Designing an antibody Fv against a putative DNA repair protein

The target is a putative DNA repair protein from Pseudobdellovibrio exovorus.

Target sequence: MSISPCASFYFLLLRHLFQKSNESFWVIYLDSALEFIAIQRMATGQPNFCLVKPQKIFKSALLLDAQALVLAHNHPSLNVQPTPADIRMTQQLIKKGHLLQLPILDHIIFTDKNYFSFKENNLI

Starting Fv, numbered sequentially along each chain: VH: QVQLKESGPGLVAPSQSLSITCTVSGFSLTDYIINWVRQPPEKGLEWLGMILSEGNTAYNSALKSRLSITKDNSKSQVFLKMNSLQTDDTARYYCAMENDAFELAYWGQGTLVTVSA VL: NIMMTQSPSSLAVSAGEKVTMSCKSSQSLYLAFSGKNFLAWYQQKPGQSPKLLIYWASTRYSGVPDRFTGSGSGTDFTLTINSVQTEDLAVYYCHQSLGEPTFGGGTKLEIK

Folding the sequences together gives this model.
């Protein structure tokens, strides 16, 4: 019995969102059964995760009645390794999500042909 | 000149493991994604999994516990392993390469695997 | 998983006739961000491997004759062969790639 999908499951959707020209930050919202509710683009153009307001992410979670989140963003460079900024932003969002009882299950950095999962690499 | 060719054991006993090799030419495995699909005799197509350009895999969720896909980029080979075979795993097994639309544009001829005592 | 249902399971027509076949998905295959439906059609002639015909619901793959037309959106899709040729004898499968890839059960086309 699989209770939550693995990173490759989310990649099969996310690869369709890959943009070669700029970075975009996405949030996948999940219900109490960890099934897909929605995916929303939270930022585009600049990979400045310090400027992505957690309020926007968590407001959408409340409006959608989400119970868990998956973070994602694309790397136009085709290098899916997280930057130090990616790691710091992810840690901050996890801490805030924990306080709001909205766990962040993974952060996936993706291209059209590959991905990096924070969960698979023990960063979550 | 994209070509894919599957090579497998033909006949396998129940409870044993299946190993199939897909040998490719005309492209580099570092640039393209290979999928595995099977087709039981006189039945439809079932996706088994894929191996991404840098080696990550995705599997059919119903079969994931029994499947392993690996590759050797230098030999232009992709490998499918399936454990704990039963008679209903009898099928023609195909490897196929994705195009830029993530659809299966190039297929091997497939190799028949029969699971019988 | 997204279930794919094809109808009819088989049909027979005379050469030159127009044929339509249906594929329905249990969930929408439309992704608004891209503006595309992630639905493809494959042709499998007797004794051969499948061949890609149509992707993104309505885009013909390279080398596919104009008589093959894909249409539909969301959950309802149609493959049309405007003037069936004898070489079109095959099973036709729809396929979705939005989630974990799944194929329909197929529609067998026979030529009278």

Every structure and outcome here is a prediction model's reading of the interface, not a laboratory measurement.

1. Q: VH Ile33 rests against target Lys113, and VL Glu100 grazes target Leu12. What do VH p.Ile33Trp and VL p.Glu100Pro do together? A: Predicted affinity falls sharply, so the starting Fv remains the working design. Tryptophan adds target Phe11, Arg15 and Asp112, and proline meets target Phe9 and Leu12. However, VH Asp31 and Asn56 lose hydrogen bonds to the target, suggesting that the new contacts displace useful ones.

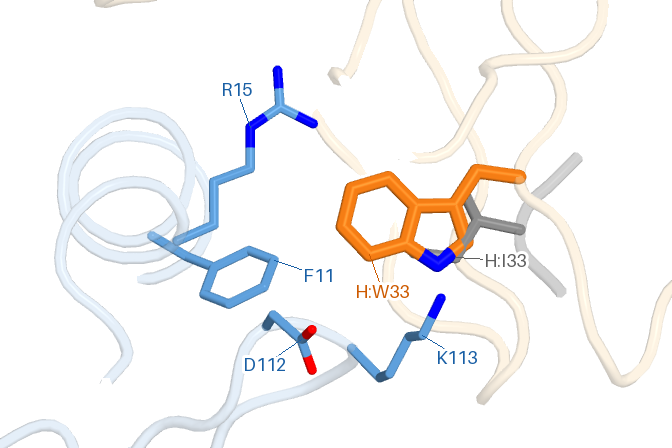
VH p.Ile33Trp, with the old side chain gray, the new one orange, and target Phe11, Arg15, Asp112 and Lys113 blue. Dashes in these pictures mark polar contacts in a single prediction; the description keeps to bonds found in a majority of the models.

2. Q: VH Leu52 lies against target Phe11 and Tyr115, while VL Gly99 and Glu100 skim target Leu12. How does VH p.Leu52Phe fare with VL p.Gly99Tyr and p.Glu100Tyr? A: Predicted binding is weaker. The rings reach target Phe9, Leu12 and Leu13, and target Lys113 trades its hydrogen bond with VH Asp31 for a salt bridge with VH Asp100. The extra bulk may shift the fit, though no single replacement can be blamed.

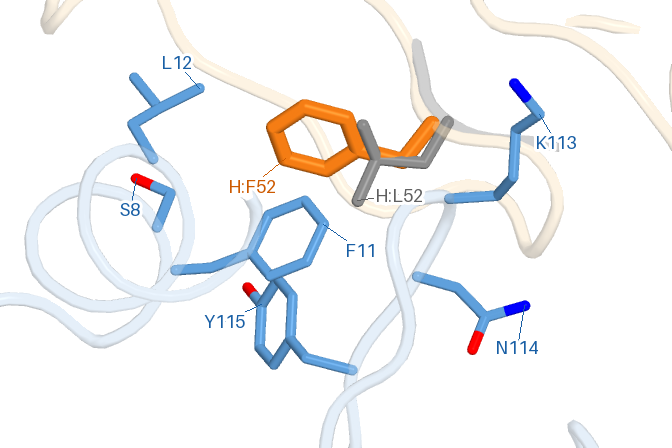
VH p.Leu52Phe near target Phe11, Leu12 and Tyr115.

3. Q: What about VH p.Leu52Trp alone, at that same spot beside target Phe11 and Tyr115? A: The design is much less likely to bind, by the model. Tryptophan keeps target Phe11 and gains Leu12 and Lys113 but leaves Tyr115, while VH Ile33 loses target Lys113. The ring is probably too large to sit where leucine does.

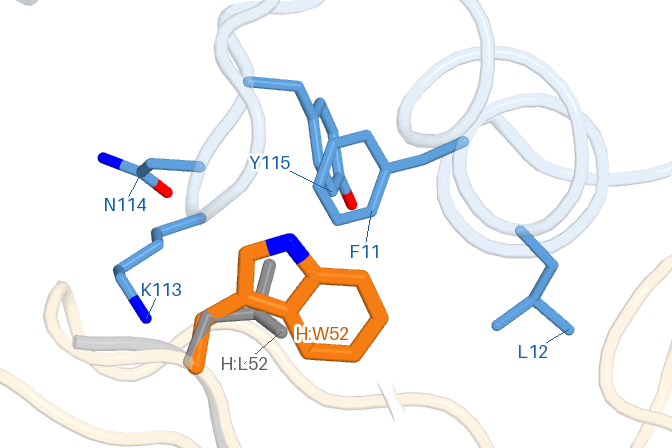
VH p.Leu52Trp among target Phe11, Leu12, Lys113 and Tyr115.

4. Q: VH Ile33 contacts target Lys113, and VL Phe38 contacts target His16. What follows from VH p.Ile33Val and VL p.Phe38Tyr? A: Predicted affinity rises, and both replacements enter the working design. Each keeps its partner, while target Lys113 gains contact with VH Leu52 and a backbone-to-backbone hydrogen bond with VH Ser53. The smaller valine may let CDR-H2 settle closer, but the tyrosine could also contribute.

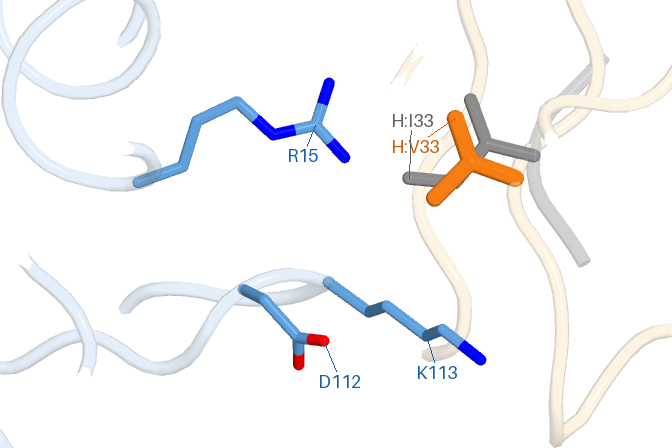
VH p.Ile33Val beside target Arg15, Asp112 and Lys113.

5. Q: VH Ser53 hydrogen-bonds to the backbone of target Lys113 through its hydroxyl and its own backbone. What does VH p.Ser53Tyr do? A: It weakens predicted binding. Tyrosine leans on that lysine without the hydrogen bonds, so a short hydroxyl side chain seems better suited to approaching the target backbone.

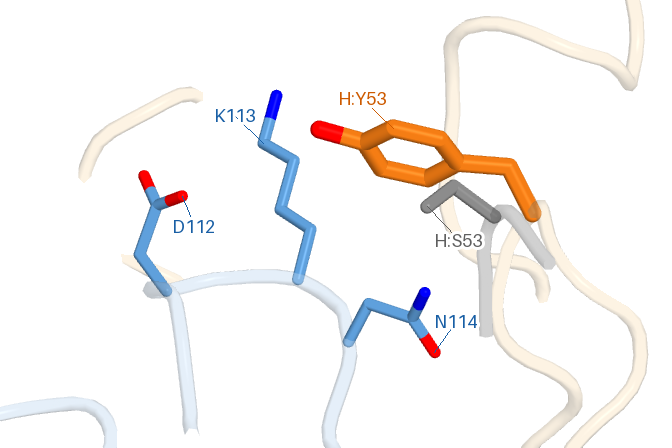
VH p.Ser53Tyr with target Asp112, Lys113 and Asn114.

6. Q: VH Tyr32 brushes target Lys113, and VH Val33 sits against it. What happens with VH p.Tyr32Gln and p.Val33Asp? A: Predicted affinity is about level, and the working design stands. Aspartate forms salt bridges with target Arg15 and Lys113, but VH Ser53 loses its hydrogen bonds and VH Met50 leaves target Leu12. The gains and losses plausibly cancel.

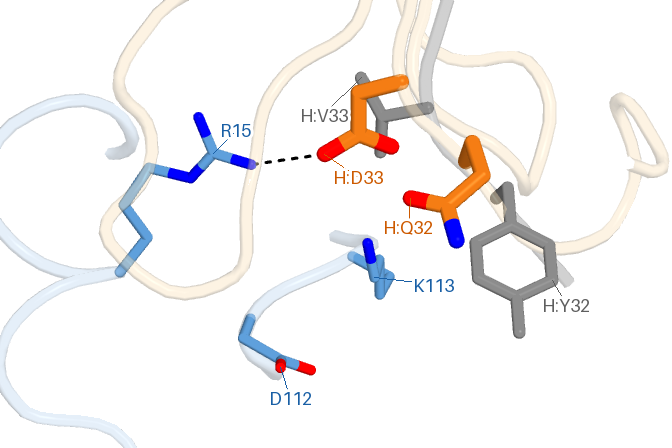
VH p.Val33Asp and p.Tyr32Gln near target Arg15, Asp112 and Lys113.

7. Q: VH Glu54 touches target Asn114, and VL Leu31 touches target Leu17. How do VH p.Glu54Ser and VL p.Leu31Trp fare? A: Predicted affinity falls. Serine hydrogen-bonds to target Asn114 and tryptophan adds target Leu13, while VL Phe33 loses target Gln19. These contacts do not clearly explain the decline.

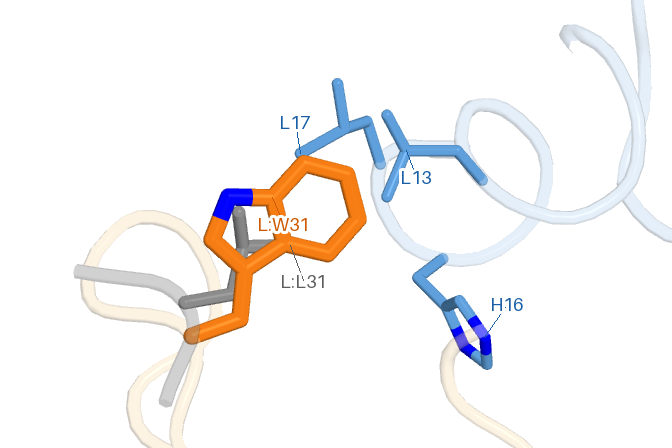
VL p.Leu31Trp beside target Leu13, His16 and Leu17.

8. Q: VH Ser53 bonds to target Lys113, VH Glu98 forms a salt bridge with target Arg15, and VH Phe102 covers target Arg15, His16 and Asp112. What comes of VH p.Ser53Tyr, p.Glu98Thr and p.Phe102Val? A: Predicted binding is far weaker. The salt bridge disappears, valine misses target Asp112, and target Lys113 loses its hydrogen bonds to VH positions 31 and 53. The drop exceeds that in step 5, so the CDR-H3 replacements probably add to the damage.

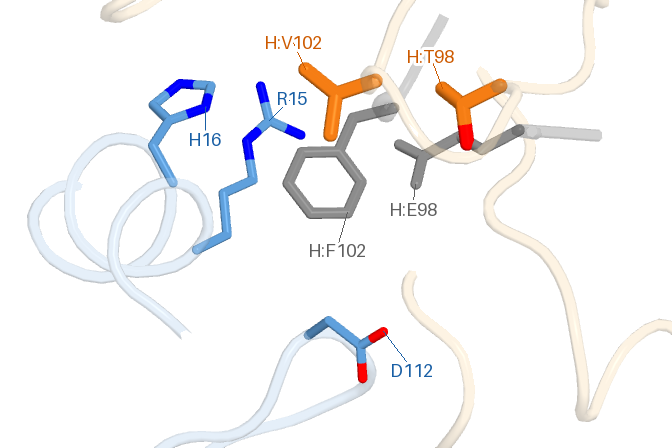
VH p.Phe102Val and p.Glu98Thr with target Arg15, His16 and Asp112.

9. Q: With VH Phe102 still over target Arg15, His16 and Asp112, what does VH p.Phe102Lys do alone? A: By the model, the design is more likely to bind, and lysine joins the working design. It keeps those contacts and adds a salt bridge to target Asp112, while VL Leu31 picks up target Leu13. Its hydrocarbon stem likely stands in for the ring while its positive tip complements the acid.

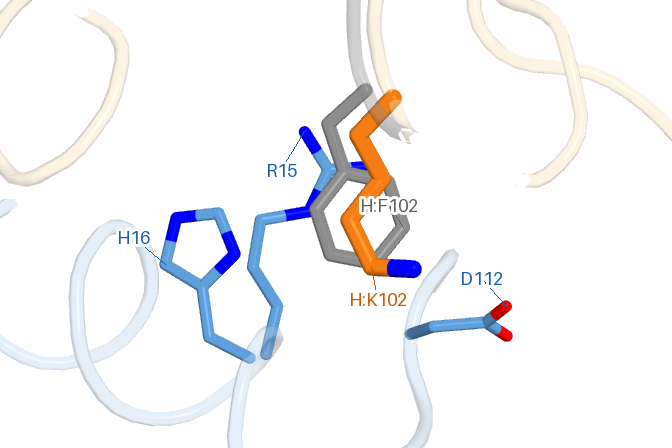
VH p.Phe102Lys beside target Arg15, His16 and Asp112.

10. Q: VH Leu52 now contacts target Phe11, Lys113, Asn114 and Tyr115, and VH Lys102 pairs with target Asp112. What about VH p.Leu52Tyr with p.Lys102Arg? A: Predicted affinity falls steeply. Tyrosine hydrogen-bonds to the backbone of target Ser8 but gives up Lys113 and Asn114. Arginine keeps the salt bridge but loses target His16. A poorly fitting ring would agree with steps 2 and 3, although arginine's share is unknown.

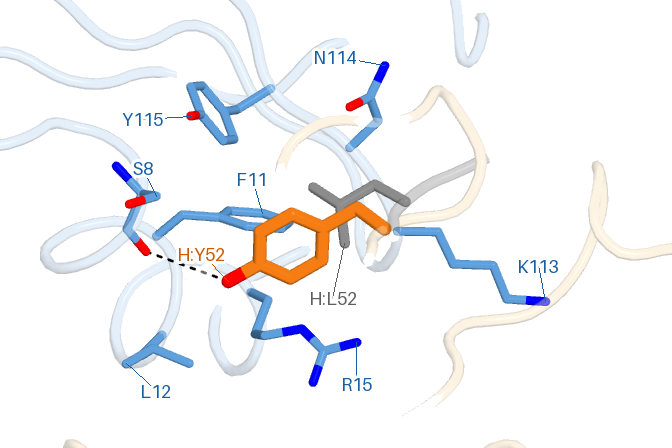
VH p.Leu52Tyr among target Ser8, Phe11, Lys113 and Tyr115.

11. Q: The backbone of VH Asp31 hydrogen-bonds to target Lys113. What is the effect of VH p.Asp31Glu? A: Predicted binding is essentially unchanged, and aspartate stays. The bond persists, as expected for one that does not use the binder's side chain.

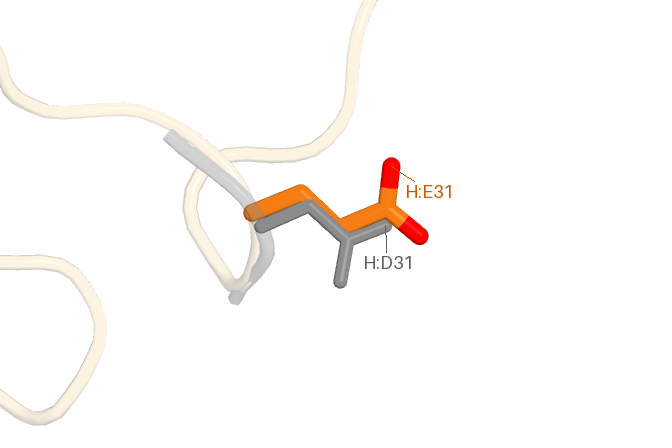
VH p.Asp31Glu, with no target residue near enough to draw.

12. Q: VH Ala58 lightly touches target Ser8, as VH Asp100 does target Lys113. How do VH p.Ala58Thr and p.Asp100Val fare? A: The model finds binding less likely. Threonine settles against target Ser8 and Leu12, while valine has no lasting target contact. The contacts offer no clear cause.

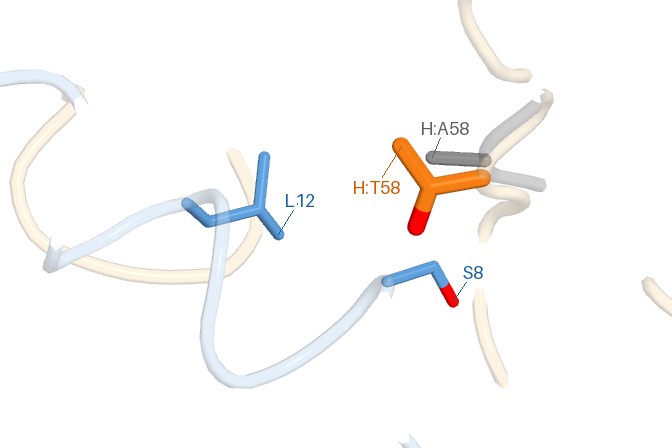
VH p.Ala58Thr near target Ser8 and Leu12.

13. Q: VH Val33, Glu54 and Lys102 meet target Lys113, Asn114 and Asp112, respectively. What results from VH p.Val33Asp, p.Glu54Asn and p.Lys102Tyr? A: Predicted binding is much weaker. Asparagine keeps its neighbor, and tyrosine hydrogen-bonds to the backbone of target Arg15 and Asp112, but the salt bridge is gone. Unlike in step 6, aspartate finds no steady partner, and VH Asp31, Met50 and Leu52 also lose contacts. The lost charge pair is probably only part of the cost.

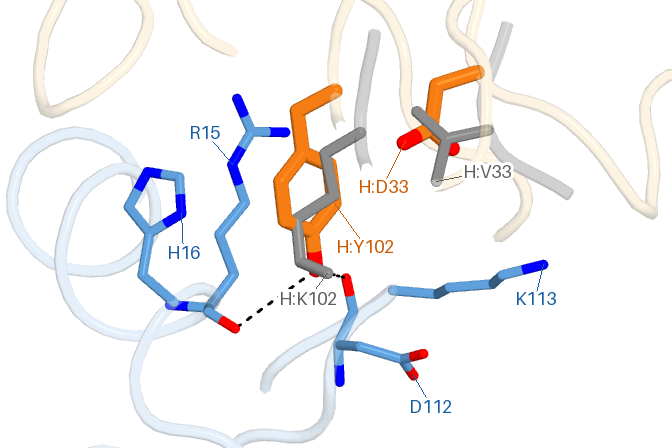
VH p.Lys102Tyr and p.Val33Asp with target Arg15, His16, Asp112 and Lys113.

14. Q: VH Asp100 only just reaches target Lys113, and VL Ser34 skims target His16. What do VH p.Asp100Gly and VL p.Ser34Thr do? A: Predicted affinity holds about steady, and neither is kept. Glycine makes no stable contact, and threonine merely brushes target His16 and Leu17. Both positions seem peripheral, so losing the aspartate's charge is unlikely to explain step 12 alone.

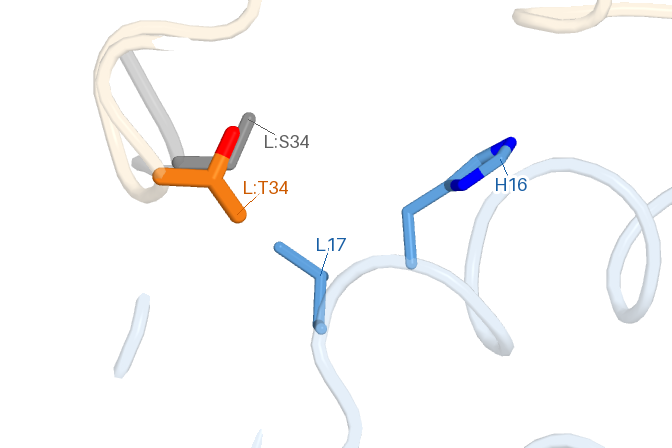
VL p.Ser34Thr near target His16 and Leu17.

15. Q: VH Thr57 grazes target Ser8 and Tyr115, the backbone of VL Ser97 bonds to target His16, and VL Leu98 rests on target Leu13. What about VH p.Thr57Ser with VL p.Ser97Ile and p.Leu98Met? A: The model finds binding about as likely, so the working design stays. Isoleucine keeps the bond and adds packing against the histidine, but methionine sits loosely and VH Asn56 loses a hydrogen bond to target Asn114. These and other shifts may offset one another.

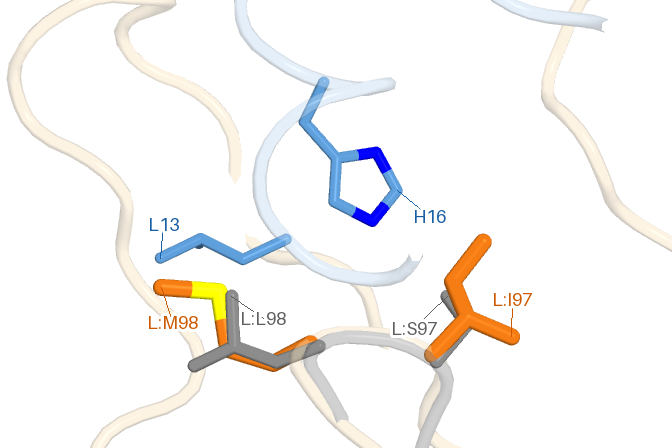
VL p.Ser97Ile and p.Leu98Met beside target Leu13 and His16.

16. Q: VH Tyr32 brushes target Lys113, VH Ser53 bonds to its backbone, and VL Phe33 lies on target Leu17 and Ile39. How do VH p.Tyr32Asn, VH p.Ser53Thr and VL p.Phe33Pro fare? A: Predicted binding is stronger, and all three are kept. Threonine preserves the hydrogen bonds and adds packing against target Lys113, proline meets target Leu17 and Trp26, and asparagine remains marginal. Threonine's extra methyl and proline's compact ring may both help, but neither is tested alone.

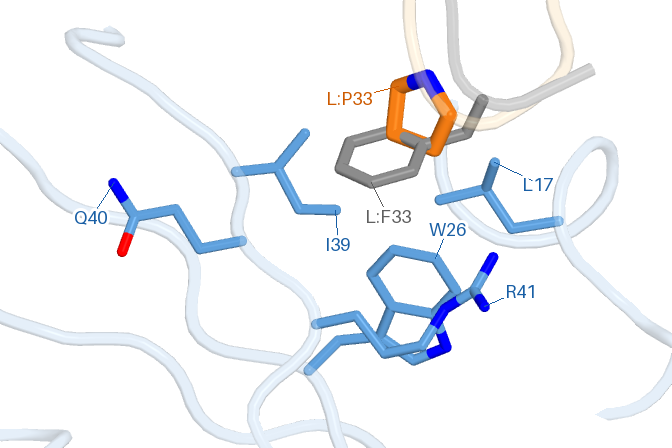
VL p.Phe33Pro with target Leu17, Trp26 and Ile39.

The best design overall combines steps 4, 9 and 16: VH p.Tyr32Asn, p.Ile33Val, p.Ser53Thr and p.Phe102Lys, with VL p.Phe33Pro and p.Phe38Tyr. Its predicted binding is far stronger than the starting Fv's, and the model is confident in its interface.

Final Fv: VH: QVQLKESGPGLVAPSQSLSITCTVSGFSLTDNVINWVRQPPEKGLEWLGMILTEGNTAYNSALKSRLSITKDNSKSQVFLKMNSLQTDDTARYYCAMENDAKELAYWGQGTLVTVSA VL: NIMMTQSPSSLAVSAGEKVTMSCKSSQSLYLAPSGKNYLAWYQQKPGQSPKLLIYWASTRYSGVPDRFTGSGSGTDFTLTINSVQTEDLAVYYCHQSLGEPTFGGGTKLEIK

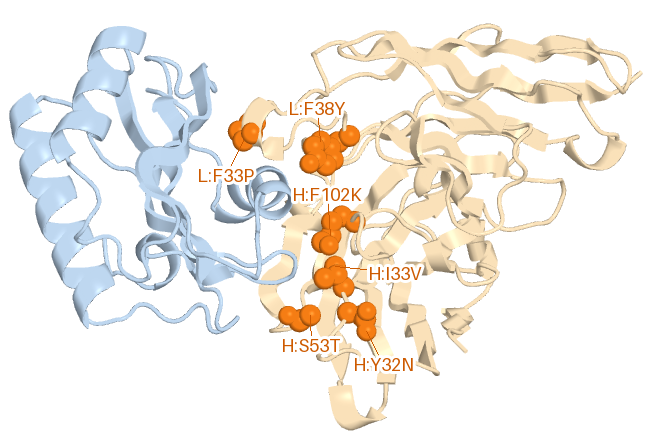
The final complex, with the target pale blue, the binder pale orange and side chains that differ from the start as orange spheres.

What does this target want from a binder? Along target Lys113 to Tyr115, the predictions favor modest side chains and backbone hydrogen bonds: valine at VH 33, leucine at VH 52 and a short hydroxyl residue at VH 53, supported by VH Asp31 and Asn56. They also favor complementary charges in CDR-H3, with VH Glu98 facing target Arg15 and VH Lys102 facing target Asp112. That lysine is the only gain traced to a single replacement. On the target's helix, the favored design places nonpolar VH Met50 and VL Leu31, Pro33 and Leu98 over Leu12, Leu13 and Leu17, while VL Tyr38 and the backbone of VL Ser97 hold target His16.

The predictions disfavor aromatic rings at VH 52 and 53, and combinations that put tryptophan at VH 33 or remove the CDR-H3 salt bridges. Added contacts alone are a poor guide: the favored designs gain theirs while keeping the hydrogen bonds around target Lys113.